A tyrosine, Y58, stands on a helix of the target, an XdhC-CoxI domain-containing protein from Clostridia, and offers an aromatic ring for packing and a hydroxyl for hydrogen bonding. Nearby runs a short strand, G45 to M48, whose backbone can pair with another chain. The binder is a nanobody, numbered sequentially along its chain. All structures and binding changes described here are computed, and none is measured in the laboratory.

Target sequence: MTAEIIQTILDALRNRRKVALVTLCSTDGSTPRKAGAKMLVFPEGNIMGTIGGGSLEYQAIQKALTVLDTGQAVYCTCNLDDLGMVCGGRGTVYIECFGGEI

Starting nanobody: QVQLQESGGGLVQAGSSLRLACAATGSTFSDYDMGWYRQAPGKQRGMVAIITTDGKLYYADSVKGRFTISRDNAKNTVYLQMNSLKPEDTATYYCHARLRRLEGGIVYGHQYWGQGTQVTVSS

Predicted complex (target, then binder):
């Protein structure tokens, strides 16, 4: 739920902790989640929320950990080339870092 | 809370095969997405292979066709069969587990790591 994600971001800013917010911007093909889905990635790699699982989510987590290191937001397209998938596709995510600043 | 212990690493020559195993204790193994990650010195830790709770498989492009992930829920063990090994596969290999739980309408995903096992591939 979006309210809990927003509250967690506010807590991170208050405590000067870093957190990355992943937002699903668009999908091409079949996905279990619609555009606008949100997920937080913490520096240790734990997550809150989901953007639909699968290869897209695992790739997004990897990129979010990089964003936590660099502080630089990224807009990226990830391929959904999963074994066992009937249809392929692509997902576009926006990943931004919150916290860690004065 | 799951605890993970890798085994099966070693020094092998290019073209050889090696099988890694990761034993899990302390929780219901079948609830976890399991995976293997690797890290060479000076590089970021990267995904190698994932097997989900419902059996879907994901591989890094660099290992597709050479590596196979599998799981045995009765033995609480995940495996990585590594064939046609190359010097660039040299890394510390880490077992990874992720538990997703729905709590108050929000999915939480907690991750756990093993201590790692070294794989060295000489030419």
């Amino acid at each position: 739920m979006t309210a809990e994600i927003i509250q967690t971001i506010l807590d991170a800013l208050r405590n000067r902790r870093k957190v990355a917010l992943v937002t699903l911007c668009s999908t091409d093909g079949s996905t279990p989640r619609k555009a606008g889905a949100k997920m937080l990635v913490f520096p240790e790699g734990n997550i809150m929320g989901t953007i639909g699982g699968g290869s897209l989510e695992y790739q997004a987590i990897q990129k979010a950990l990089t964003v936590l290191d660099t502080g630089q937001a990224v807009y990226c397209t990830c391929n959904l080339d999963d074994l066992g998938m009937v249809c392929g596709g692509r997902g576009t995510v926006y990943i931004e870092c919150f916290g860690g600043e004065i | 809370q799951v605890q993970l212990q890798e085994s099966g690493g070693g020094l092998v020559q290019a073209g050889s095969s090696l099988r890694l195993a990761c034993a899990a204790t302390g929780s219901t193994f079948s609830d976890y997405d399991m995976g293997w990650y690797r890290q060479a010195p000076g590089k970021q830790r990267g995904m190698v292979a994932i097997i989900t709770t419902d059996g879907k498989l994901y591989y890094a492009d660099s290992v597709k066709g050479r590596f196979t992930i599998s799981r045995d829920n009765a033995k609480n063990t995940v495996y990585l069969q590594m064939n046609s090994l190359k010097p660039e596969d040299t890394a510390t290999y880490y077992c990874h587990a992720r538990l997703r739980r729905l709590e108050g309408g929000i999915v939480y995903g907690h991750q756990y790591w093993g201590q790692g096992t070294q794989v060295t591939v000489s030419s």

In the starting model, the binder's CDR3 lies along that strand, while its D33 and I50 meet the target's Y58. Each candidate is made from the best design so far, called the reference, and compared with it.

The first candidate is L57N, in CDR2. The leucine packs against the target's L83, and their backbones share a hydrogen bond. Here the substitution keeps predicted binding steady, and the reference stands. The asparagine only grazes L83, and the binder's Y58 leaves the target's D82, which suggests that these contacts contribute little.

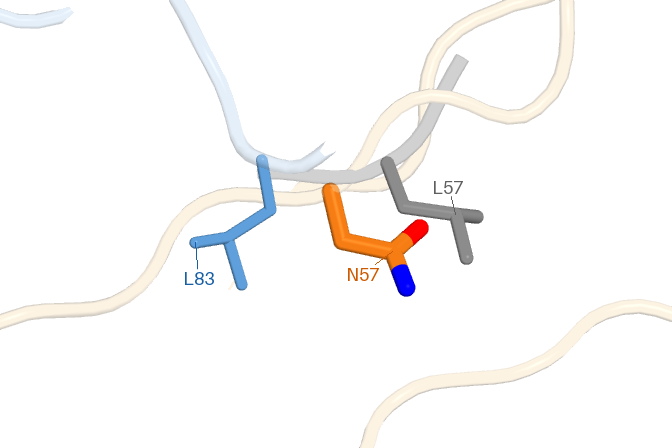
L57N beside the target's L83, with the old side chain gray, the new one orange and target residues blue. In every panel, a dashed line is a polar contact in that particular model; only those that persist from model to model count as bonds in the text.

Q111S shortens a CDR3 glutamine that rests on the target's G45 and hydrogen-bonds with the backbone of E44 and, through its own backbone, with N46. Following this substitution, the complex is predicted to be more stable, and it becomes the reference. Serine keeps those interactions and also packs against N46. The binder's W113 gains a hydrogen bond to the E44 backbone, and its Y58 meets the target's Y58, while packing on the target's D82 and L83 is lost. The shorter side chain may let the binder settle closer to the strand.

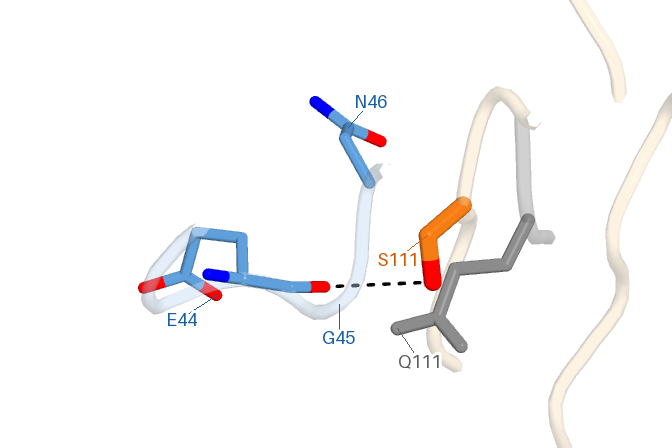
Q111S with the target's E44, G45 and N46.

H110K replaces a CDR3 histidine that only brushes the target's N46. In this variant, predicted recognition of the target equals that of the reference, which is retained. Lysine makes equally little contact. The binder's Y58 regains the target's D82 and its S111 stops packing on N46, with no evident net effect.

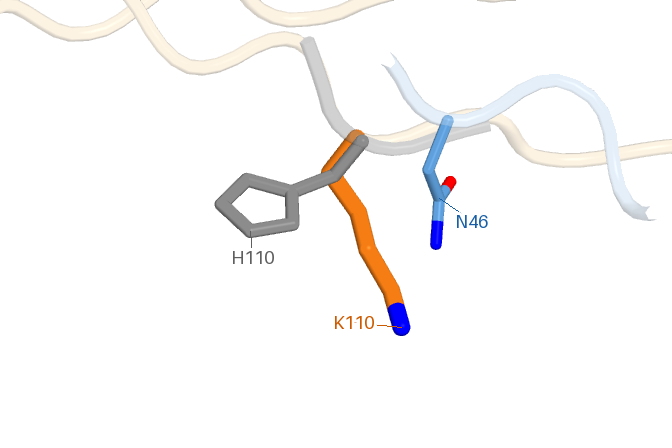
H110K beside the target's N46.

K56S removes a CDR2 lysine that has no persistent contact with the target. Set against the reference, the candidate is predicted to match it and is not adopted. Serine finds no partner either, so neither length nor charge seems important here.

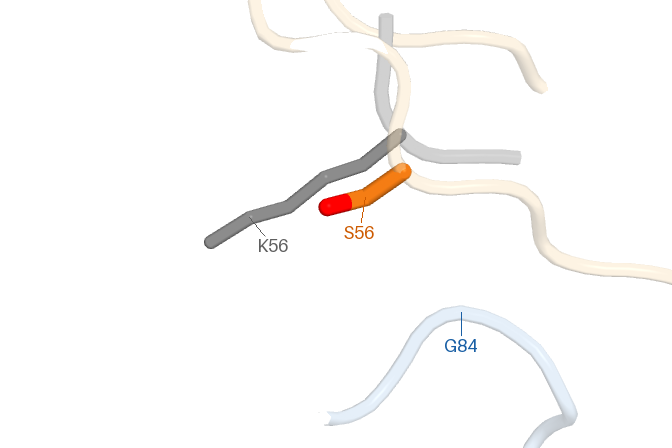
K56S near the target's G84.

Y108D puts an acid in place of the CDR3 tyrosine that lies against the target's M48. Per the model, binding moves sharply downward, and the substitution is discarded. No reliable bound arrangement emerges. A short, charged aspartate is probably a poor substitute for a broad ring against methionine's nonpolar side chain.

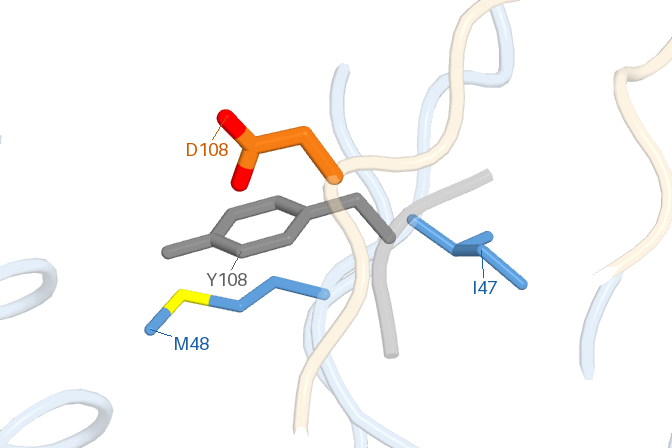
Y108D laid onto the earlier design's pose, with the target's I47 and M48.

L57P returns to the CDR2 leucine, which in the current reference has no lasting contact with the target. If proline is engineered in, the target is expected to find the binder an unchanged partner, so leucine stays. Proline makes no steady contact either, and the loop apparently tolerates its constrained backbone.

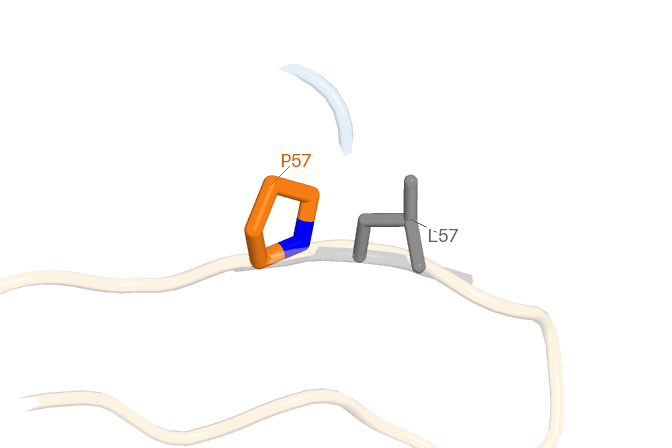
L57P, with no target residue close enough to be drawn.

G109M adds a side chain to the CDR3 glycine whose backbone hydrogen-bonds with that of the target's I47. Here the substitution greatly lowers predicted binding and is dropped. The model cannot place the binder with confidence. Glycine allows backbones to approach closely, and even a flexible methionine may crowd this pairing.

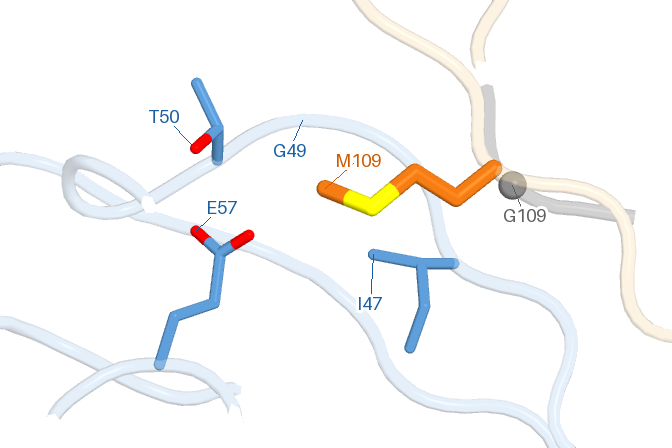
G109M among the target's I47, G49, T50 and E57.

G109F places an aromatic ring at the same glycine, opposite the target's I47. Following this substitution, the modelled complex is much less stable, and the reference is kept. Again there is no dependable pose, consistent with a shortage of room beside the strand.

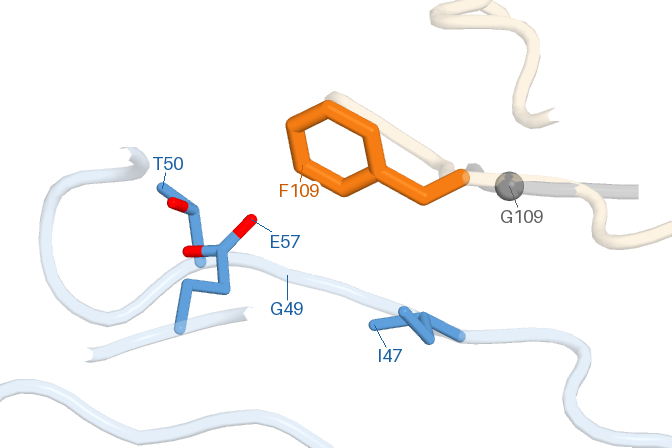
G109F among the target's I47, G49, T50 and E57.

Y58I changes the binder's own tyrosine, in CDR2, which packs against the target's G54, S55 and Y58. In this variant, predicted recognition improves over the reference, and Y58I is carried forward with Q111S. Isoleucine gives up G54 but holds the other contacts. The binder's D33 now packs on the target's Y58, and its framework Q44 hydrogen-bonds to D69. A compact, nonpolar side chain plausibly lets the binder sit better along the helix.

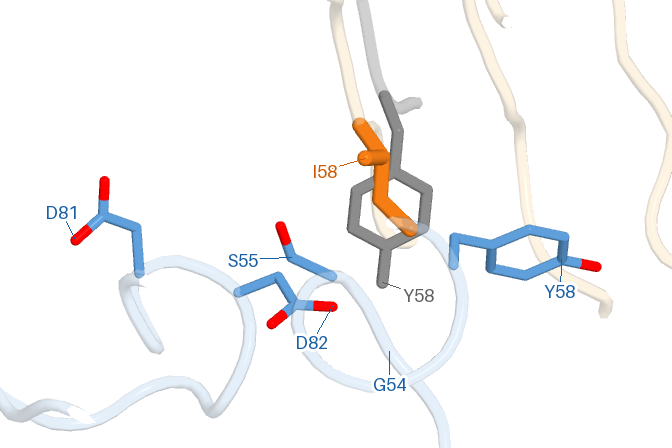
The binder's Y58I with the target's G54, S55, Y58, D81 and D82.

H110K is tried on this new background, where the histidine still lies at the fringe of the target's N46. The candidate is predicted to stand level with the reference and is set aside. Lysine again scarcely reaches N46, suggesting that this side chain does little at the interface.

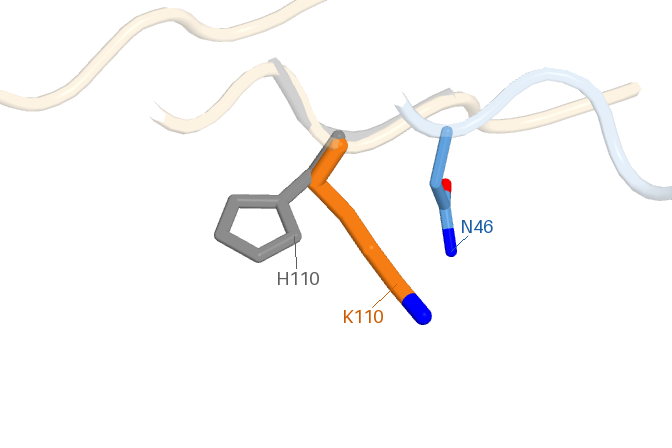
H110K in the Y58I background, beside the target's N46.

G109W introduces the largest side chain at the glycine paired with the target's I47. Per the model, binding falls steeply, and the reference remains. No convincing complex is found, and the indole probably meets the same crowding as methionine and phenylalanine.

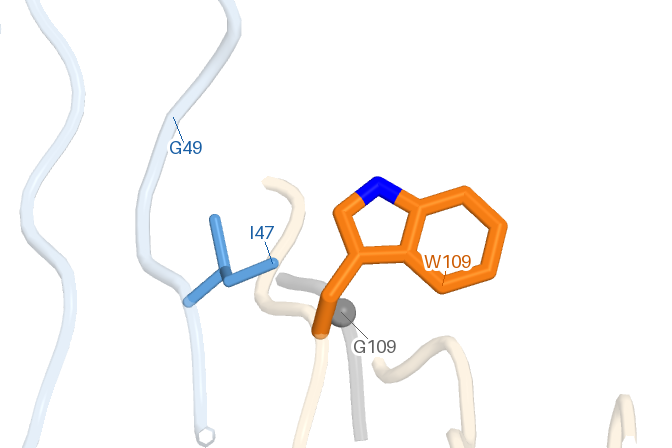
G109W with the target's I47 and G49.

I58R replaces the binder's isoleucine that rests on the target's S55 and Y58. If arginine is engineered in, the target is expected to find the binder a far looser partner, so isoleucine stays. The binder has no well-defined placement. Since tyrosine and isoleucine are both accommodated, the likely difficulty is holding a long, charged side chain against this surface.

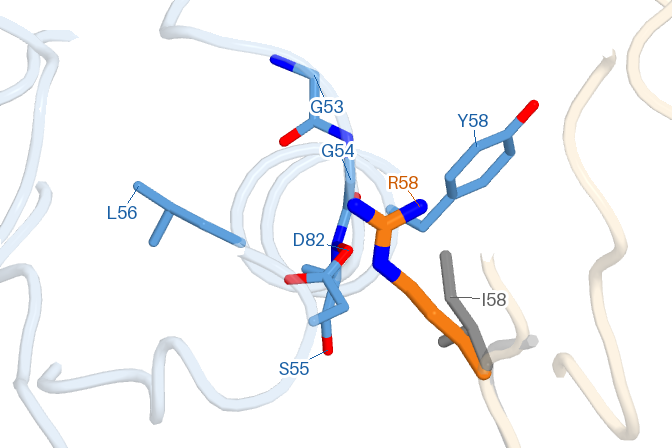
I58R laid onto the earlier design's pose, with the target's G53, G54, S55, L56, Y58 and D82.

Y108F removes the hydroxyl from the binder's tyrosine on the target's M48. Here the substitution leaves predicted binding steady and is not taken up. Phenylalanine packs on M48 too. Read alongside Y108D, this suggests that the ring matters and the hydroxyl is dispensable.

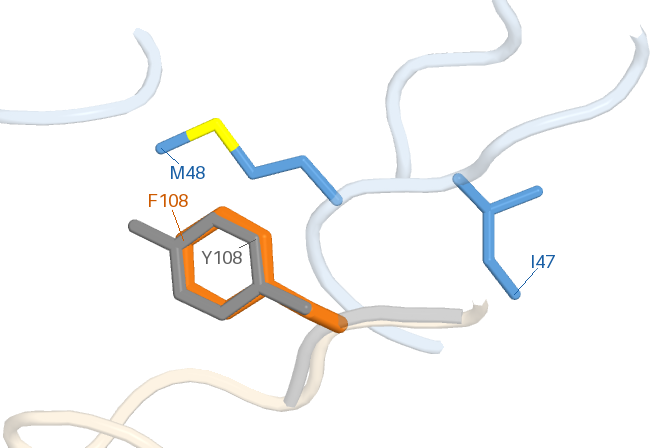
Y108F with the target's I47 and M48.

G109R offers a long, positive side chain where the glycine's backbone meets the target's I47. Following this substitution, the complex is predicted to be far less stable, and glycine is retained. Yet arginine keeps the backbone bond, packs on I47, hydrogen-bonds to the G49 backbone and forms a salt bridge with E57. Elsewhere, the binder's D33 loses its packing on the target's Y58, its I58 leaves S55, and its R45 loses a backbone hydrogen bond to Q62. Making room for arginine seems to disturb the fit along the helix, so attractive local contacts can mislead.

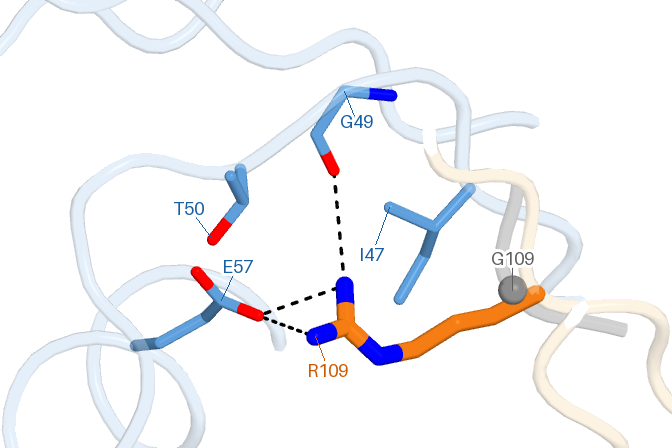
G109R among the target's I47, G49, T50 and E57.

V107I enlarges a CDR3 valine that pairs with the backbone of the target's G49 and packs on T50. In this variant, modelled recognition is on a par with the reference, which stands. Isoleucine preserves the backbone bond but loses T50, implying that the pairing counts for more than that packing.

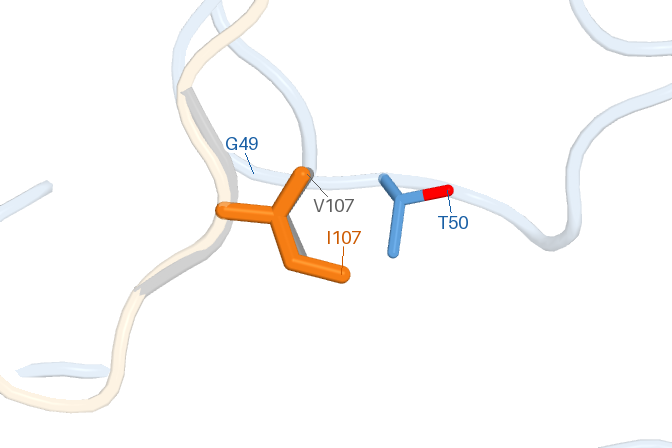
V107I with the target's G49 and T50.

R98M replaces a CDR3 arginine that packs on the target's I47 and hydrogen-bonds to the G45 backbone. The candidate is predicted to outperform the reference and takes its place. Methionine keeps the packing but gives up the hydrogen bond, while the binder's R100 gains one to the target's Y58. An uncharged side chain probably suits the nonpolar I47 better, and may free R100 to adjust.

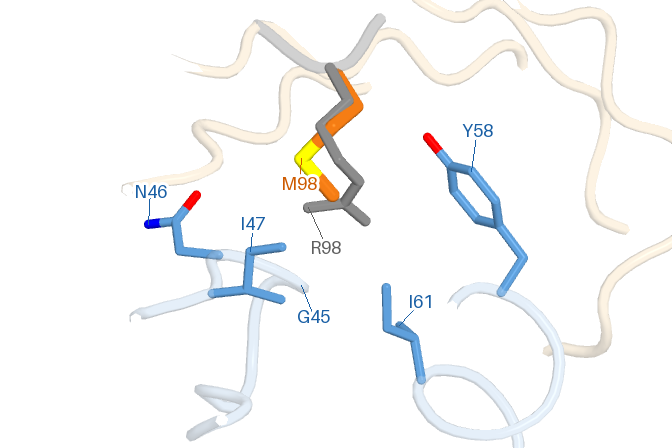
R98M with the target's G45, N46, I47, Y58 and I61.

G109V sets a short, branched side chain on the glycine facing the target's I47. Per the model, binding drops far below the reference, and the substitution is rejected. No trustworthy pose results. Even valine appears too large, although this position may also need a backbone shape that favors glycine.

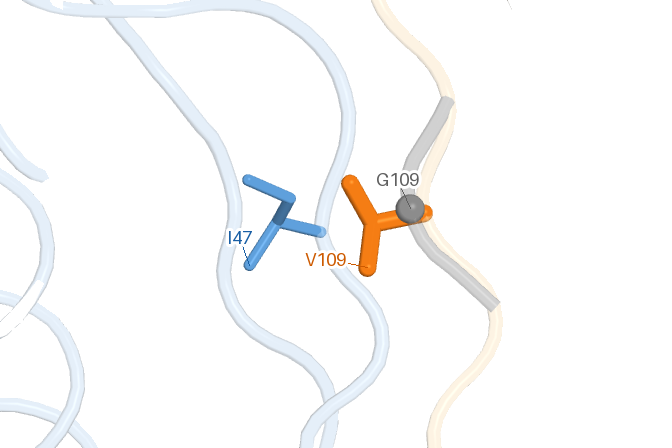
G109V beside the target's I47.

The best design overall combines Q111S, Y58I and R98M. It is predicted to bind far better than the starting nanobody, with a confidently modelled interface.

Final nanobody: QVQLQESGGGLVQAGSSLRLACAATGSTFSDYDMGWYRQAPGKQRGMVAIITTDGKLIYADSVKGRFTISRDNAKNTVYLQMNSLKPEDTATYYCHAMLRRLEGGIVYGHSYWGQGTQVTVSS

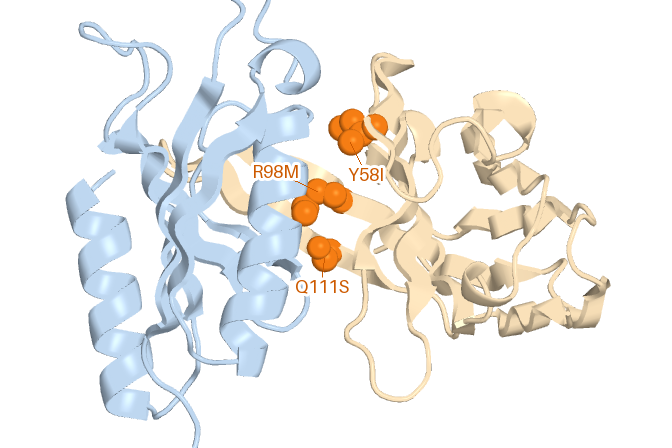
The whole final complex, with the target pale blue, the binder pale orange and side chains that differ from the start as orange spheres.

For this target, the predictions favor a CDR3 that lies close along the strand, with the backbones of the binder's V107 and G109 bonded to the target's G49 and I47. They favor glycine at binder position 109, an aromatic ring at 108 against the target's M48, an uncharged methionine at 98 against I47, and a small serine at 111 beside G45 and N46.

On the helix, they favor a compact, nonpolar residue at binder position 58, against the target's S55. The binder's D33, I50 and R100 surround the target's Y58, with R100 also forming a salt bridge to E57, though these binder positions remain untested. Binder positions 56, 57 and 110 tolerate the substitutions tried, and 107 accepts valine or isoleucine. The predictions argue against aspartate at 108, arginine at 58, and every replacement tried at 109, even one that adds contacts.